The target is NHP2-like protein 1, with this sequence: MTEADVNLKAYPLADAHLTKKLLDLVQQSCNYKQLRKGANEATKTLNRGISEFIVMAADAEPLEIILHLPLLCEDKNVPYVFVRSKQALGRACGVSRPVIACSVTIKEGSQLKQQIQSIQQSIERLLV

The binder starts from this sequence: SEEEDDESDEELQKIMVQIFVKFIERLEAAEGKNDEEIEAIMEDIEEEVVEQLPPREARRFIRALRKYLERFLRRIRQ

Every structure and binding outcome here is a computational prediction, and none comes from an assay.

## Design 1: Y68->W

Checked in silico, Y68->W looks like an upgrade on the starting binder. In the binder's third helix, the tyrosine only grazes the target's Y80. Tryptophan also brushes the target's L8, Y11 and E74, and the binder's F72 now rests against L8. The larger ring probably fills space that tyrosine leaves open. This design becomes the template, the best so far, on which we make the next mutation.

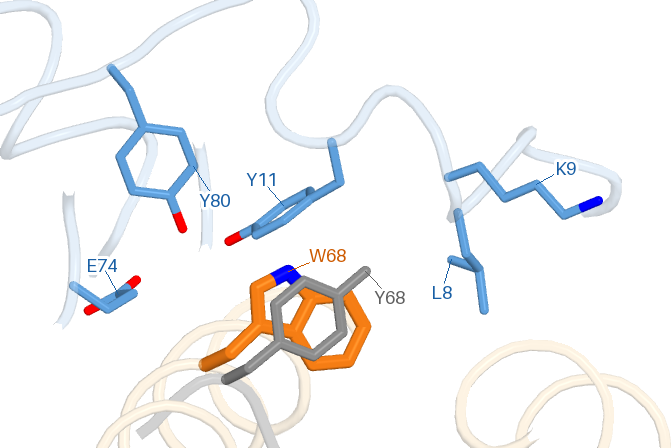
Y68->W near the target's L8, K9, Y11, E74 and Y80, with the old side chain gray, the new one orange and target residues blue. Dashes in these pictures mark polar contacts in a single prediction; the description keeps to bonds found in a majority of the models.

## Design 2: Q13->A

With Q13->A, we likely have a poorer binder than the template. This first-helix glutamine lies against the target's H68 and hydrogen-bonds to it. Alanine keeps the contact but has no polar side chain to make the bond, which may be the cost here. We keep Q13.

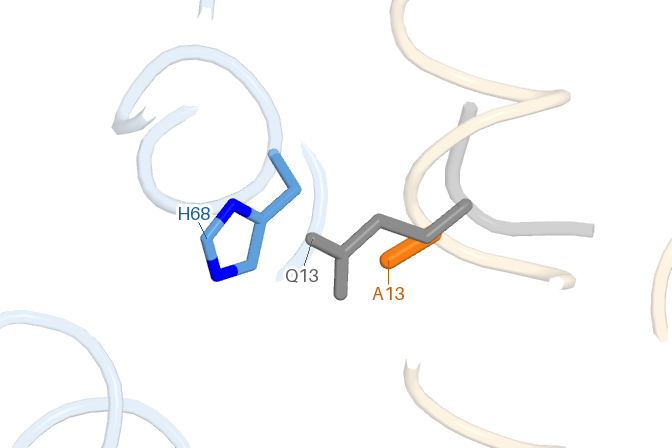
Q13->A beside the target's H68.

## Design 3: W68->V

After W68->V, the binder is predicted to hold the target far more loosely. Valine makes no lasting contact where tryptophan reaches the target's L8, Y11, E74 and Y80. Elsewhere, the binder's Q13 loses its hydrogen bond to H68, R71 its packing on E74, and F72 its contact with L8. With tryptophan ahead of tyrosine and valine well behind, the position seems to reward a large ring. W68 stays.

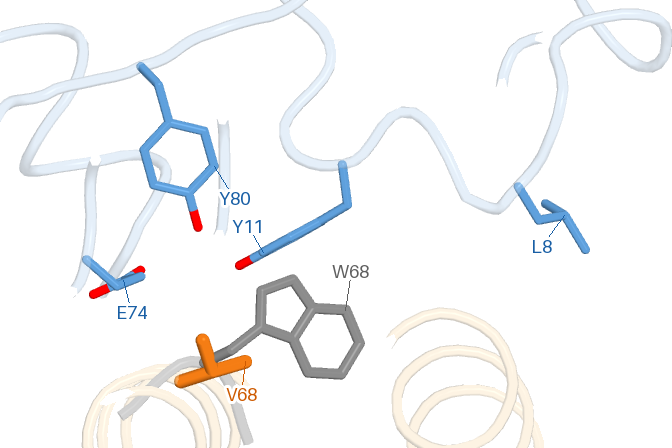
W68->V with the target's L8, Y11, E74 and Y80.

## Design 4: F20->V + E25->D + F61->L + K67->H

Against the template, F20->V + E25->D + F61->L + K67->H is expected to bind far worse. No reliable bound arrangement emerges, so we can only ask what is disturbed. The binder's F20 and F61 both cover the target's L71, E25 forms a salt bridge with its K9, and K67 hydrogen-bonds to its N77 and E74 backbone. Shrinking both rings could strip the hydrophobic cover from L71, but we cannot single out a mutation. None is kept.

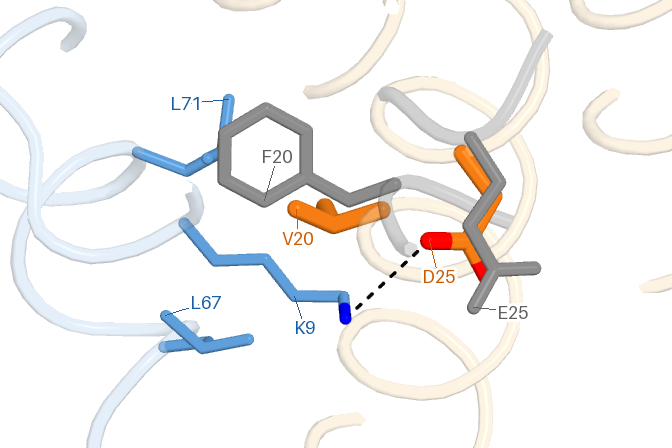
F20->V and E25->D with the target's K9, L67 and L71.

## Design 5: V17->S + E25->D + F72->W

Next, V17->S + E25->D + F72->W greatly improves predicted affinity. In the first helix, valine leans on the target's E64, L67 and H68, while the smaller serine stays against E64 and adds hydrogen bonding, notably to that residue's backbone. Aspartate keeps the salt bridge to the target's K9. W72 gives up phenylalanine's contact with L8 and finds no stable replacement.

Meanwhile, the binder's M16 and A64 settle onto the target's L71, and V21 onto K9. Serine may let the helices sit closer, though its share of the gain is not isolated. All three mutations enter the template.

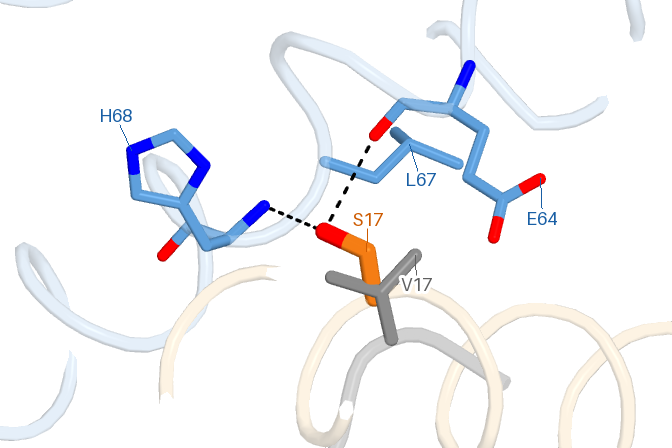
V17->S facing the target's E64, L67 and H68.

## Design 6: F20->M + K67->A + R71->Y

In silico, F20->M + K67->A + R71->Y looks like a large downgrade. Methionine keeps phenylalanine's contact with the target's L71 but loses L67. In the third helix, alanine gives up lysine's hydrogen bonds to the target's E74 and N77. Tyrosine reaches the target's Y11 and V128 and stays bonded to the L127 backbone, but forfeits arginine's salt bridge with E74.

Other contacts come and go, including the loss of the binder's F61 from L71. Removing both positive charges beside the acidic E74 is a plausible cause, though not a separable one. The template stands.

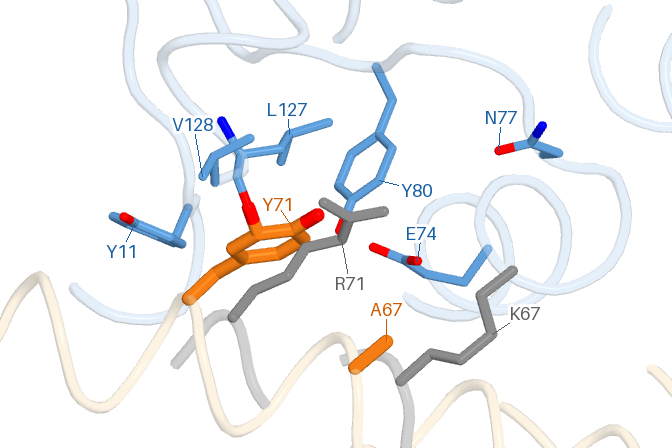
R71->Y and K67->A among the target's Y11, E74, N77, Y80, L127 and V128.

## Design 7: Q13->A

Q13->A, made on the current template, likely gives a better binder. Just as in design 2, alanine loses the hydrogen bond to the target's H68 and keeps the packing. This time the binder's A64 gains contact with the target's D75, while W68 slips off Y11.

The local contacts do not explain the reversal. Perhaps, after the mutations of design 5, a small residue lets the binder seat more comfortably. The lesson is that a mutation's effect can depend on its background. We carry A13 forward.

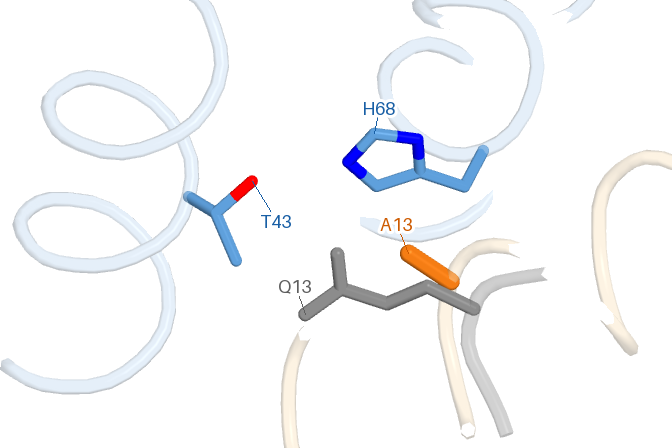
Q13->A with the target's T43 and H68.

## Design 8: E2->Q

After E2->Q, the modelled binder holds on about as tightly as the template. Near the start of the first helix, the neutral glutamine gives up glutamate's salt bridge to the target's R48, and the binder's K67 also loses its hydrogen bond to N77. A charge pair at the end of a helix is probably exposed to water and worth little. We keep E2.

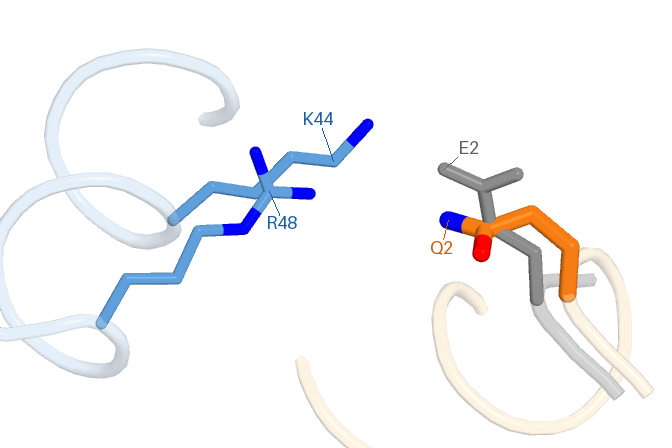
E2->Q near the target's K44 and R48.

## Design 9: A64->K

Compared with the template, A64->K is predicted to bind far worse. This third-helix alanine sits against the target's L71 and D75. Lysine could in principle pair with that aspartate, yet the binder no longer finds a dependable pose. There is probably no room for a long side chain where the surfaces meet so closely. A64 stays.

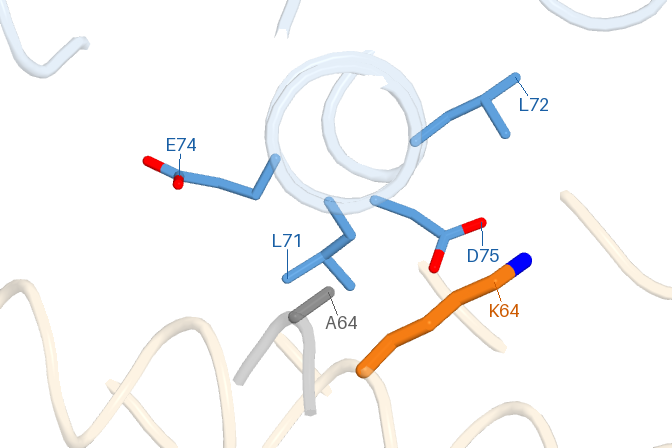
A64->K facing the target's L71, L72, E74 and D75.

## Design 10: A13->L + F20->M + R71->H + R74->W

Together, A13->L + F20->M + R71->H + R74->W sharply weaken predicted affinity. Leucine adds the target's T43 to its contact with H68, methionine keeps L67 and L71, and tryptophan keeps V128. Histidine still hydrogen-bonds to the target's E74 and touches L127, but loses arginine's salt bridge and its bond to the L127 backbone.

Elsewhere, the binder's S17 gains a hydrogen bond to H68, D9 loses one to N47, and R60 stops packing on D75. Like design 6, this one replaces both F20 and R71, so suspicion falls on them without separating them. We discard the set.

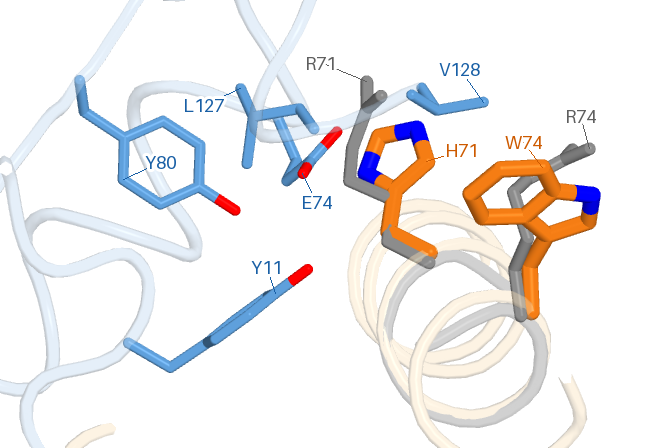
R71->H and R74->W with the target's Y11, E74, Y80, L127 and V128.

## Design 11: V21->A

Checked computationally, V21->A looks like a wash. In the first helix, valine and alanine alike only skim the target's K9, E64 and L67, so trimming the side chain seems to remove little. The binder's S17 picks up a hydrogen bond to the target's H68, with no clear net benefit. The template keeps V21.

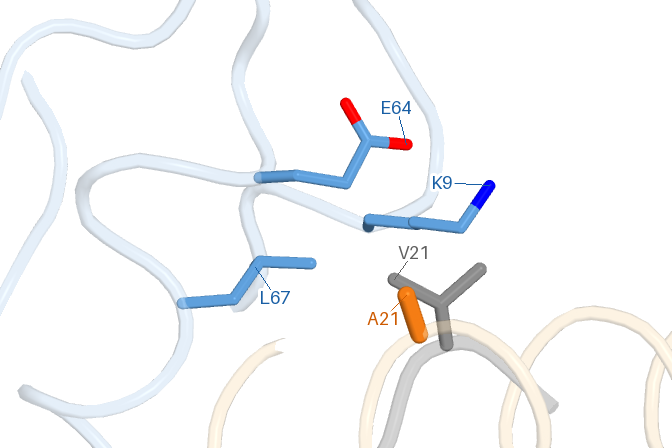
V21->A near the target's K9, E64 and L67.

## Design 12: R74->A

With R74->A, the binder is likely on par with the template. Late in the third helix, arginine rests on V128, the target's last residue, and alanine loses that contact. The end of a chain is often mobile, which may be why touching it adds so little. R74 remains.

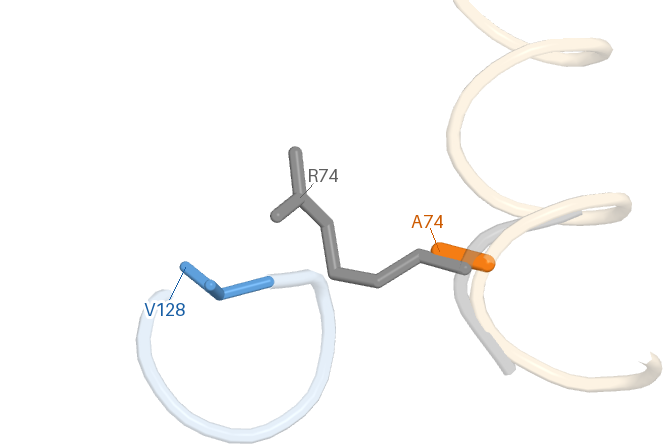
R74->A beside the target's V128.

## Design 13: R74->Y

After R74->Y, the predicted hold on the target is about the same. Tyrosine takes over arginine's contact with the target's V128, while the binder's K67 drops its hydrogen bond to N77. Since charged, small and aromatic residues all fare alike, position 74 appears to contribute little. The template is unchanged.

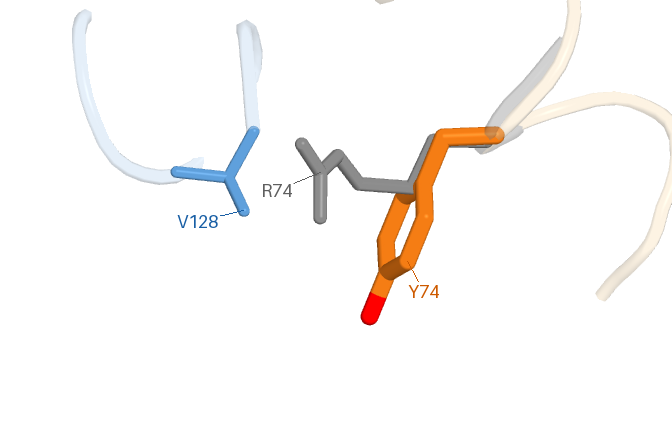
R74->Y beside the target's V128.

## Design 14: A64->H

Relative to the template, A64->H is expected to bind far worse. Replacing the methyl group that nestles against the target's L71 and D75 again leaves no trustworthy bound structure. Histidine and lysine differ in shape and usually in charge, but both are much larger than alanine, so crowding is the simplest inference. We keep A64.

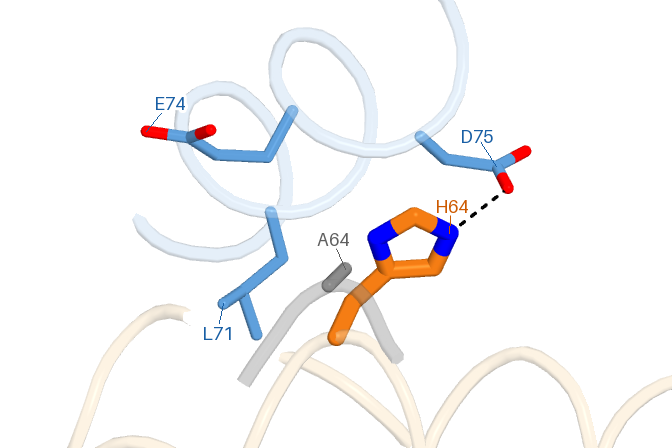
A64->H facing the target's L71, E74 and D75.

## Design 15: K67->V

Now K67->V weakens predicted affinity. This third-helix lysine lies along the target's E74, pairs with its charge, and hydrogen-bonds to its backbone and to N77. Valine, short and nonpolar, just brushes E74. Designs 8 and 13 lose the N77 bond at no evident cost, so the hold on E74 is probably what matters. K67 stays.

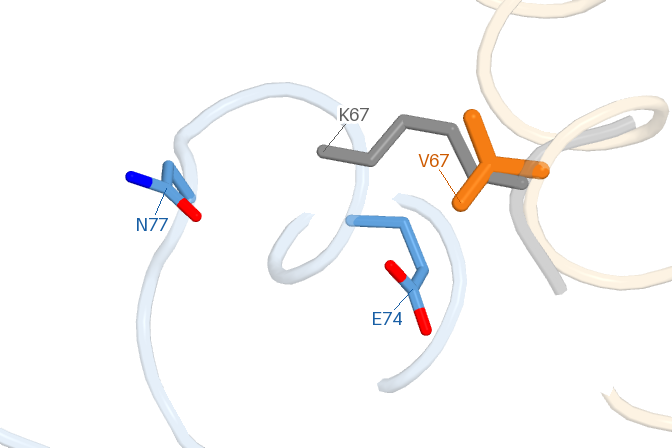
K67->V with the target's E74 and N77.

## Design 16: S17->V + V21->R + R60->T + R75->F

In silico, S17->V + V21->R + R60->T + R75->F looks like a major downgrade, with no convincing placement on the target. Valine cannot make serine's hydrogen bond to the target's E64 backbone, and arginine brings bulk and charge near its K9. Threonine cannot replace the salt bridge from the binder's R60 to the target's D75, and phenylalanine replaces an arginine that rests on Y11. Without a pose we cannot apportion the loss, and we keep none of these mutations.

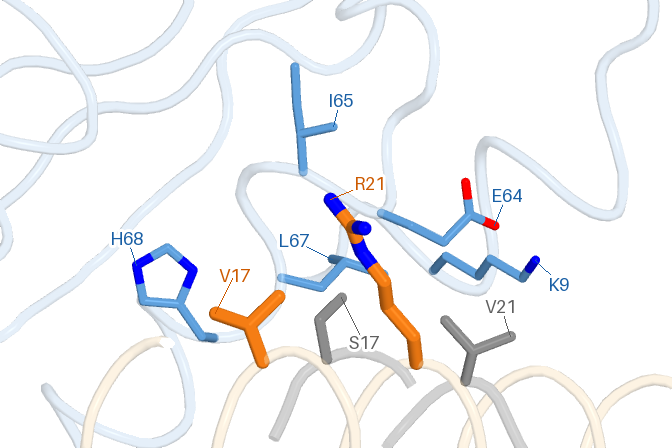
S17->V and V21->R with the target's K9, E64, I65, L67 and H68.

## Design 17: E3->N + D9->L + E28->L + R75->F

With E3->N + D9->L + E28->L + R75->F, we likely have a better binder than the template. Position 3 has no persistent target contact before or after. Further along the first helix, L9 trades aspartate's hydrogen bond to the target's N47 for packing against T43, K44 and N47. L28 settles on the target's L8, which glutamate only grazes.

In the third helix, F75 takes arginine's place on the target's Y11, and the binder's W68 and R71 now engage that tyrosine too, R71 through a backbone hydrogen bond as well. More nonpolar contact at both ends of the interface may explain the gain, though no mutation is tested alone. All four join the template.

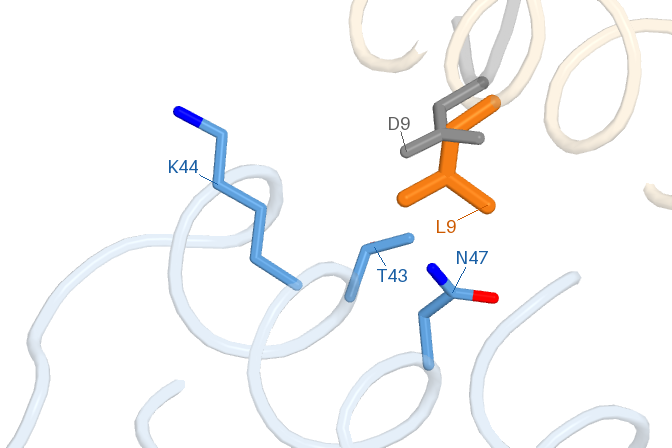
D9->L against the target's T43, K44 and N47.

## Design 18: D6->Y

After D6->Y, the binder is predicted to hold on about as tightly as the template. Early in the first helix, aspartate forms a salt bridge with the target's K44. Tyrosine instead lies against K44 and N40 and hydrogen-bonds to N40. The two ways of meeting this polar surface seem roughly equivalent, and we keep D6.

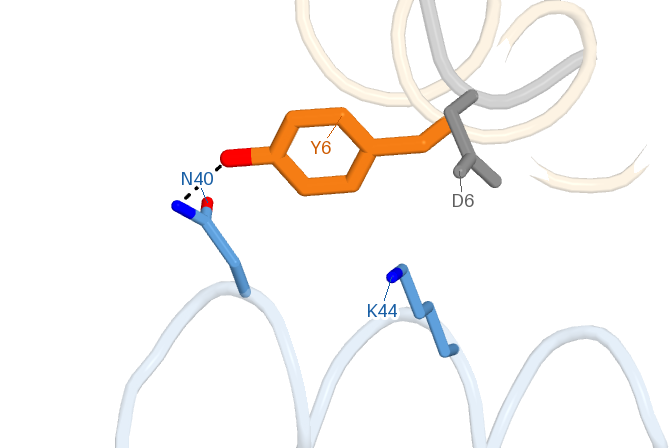
D6->Y with the target's N40 and K44.

## The final design and the target's preferences

The best binder is design 17, which has a confidently modelled interface and is predicted to bind far better than the start. It carries E3->N + D9->L + Q13->A + V17->S + E25->D + E28->L + Y68->W + F72->W + R75->F.

Its sequence is: SENEDDESLEELAKIMSQIFVKFIDRLLAAEGKNDEEIEAIMEDIEEEVVEQLPPREARRFIRALRKWLERWLRFIRQ

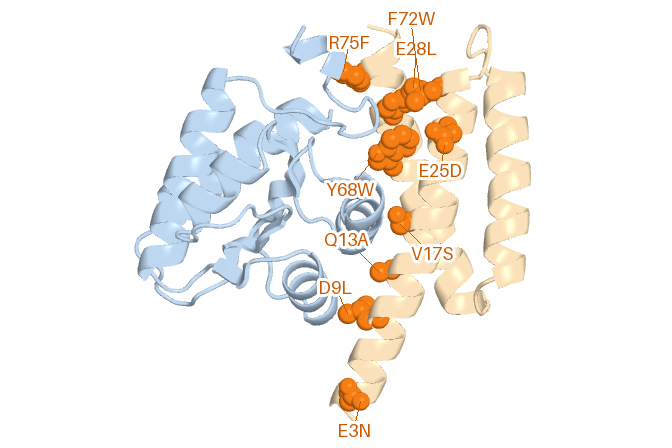
The whole final complex, with the target pale blue, the binder pale orange and side chains that differ from the start as orange spheres.

The predictions favor hydrophobic cover for the target's L71, supplied by the binder's M16, F20, F61, A64 and L65, with small residues at the closest approaches. That means alanine at 64 and, in the later background, alanine at 13 against the target's H68. Serine at 17, bonded to the target's E64 backbone, belongs to a favored combination.

They also favor long, positive side chains beside the target's acidic E74 and D75. The evidence is direct for the binder's K67, and comes only from combined mutations for R71 and R60. Around the target's Y11, they favor a large ring at binder position 68, joined in the final design by W72 and F75. Leucines at 9 and 28 and a negative charge at 25, facing the target's K9, complete the surface, though none is tested alone.

Binder positions 2, 6, 21 and 74 tolerate the single substitutions tried. What the predictions argue against is bulk at 64, a small side chain at 68, a short nonpolar one at 67, and combinations that give up F20 along with the positive charges facing the target's E74.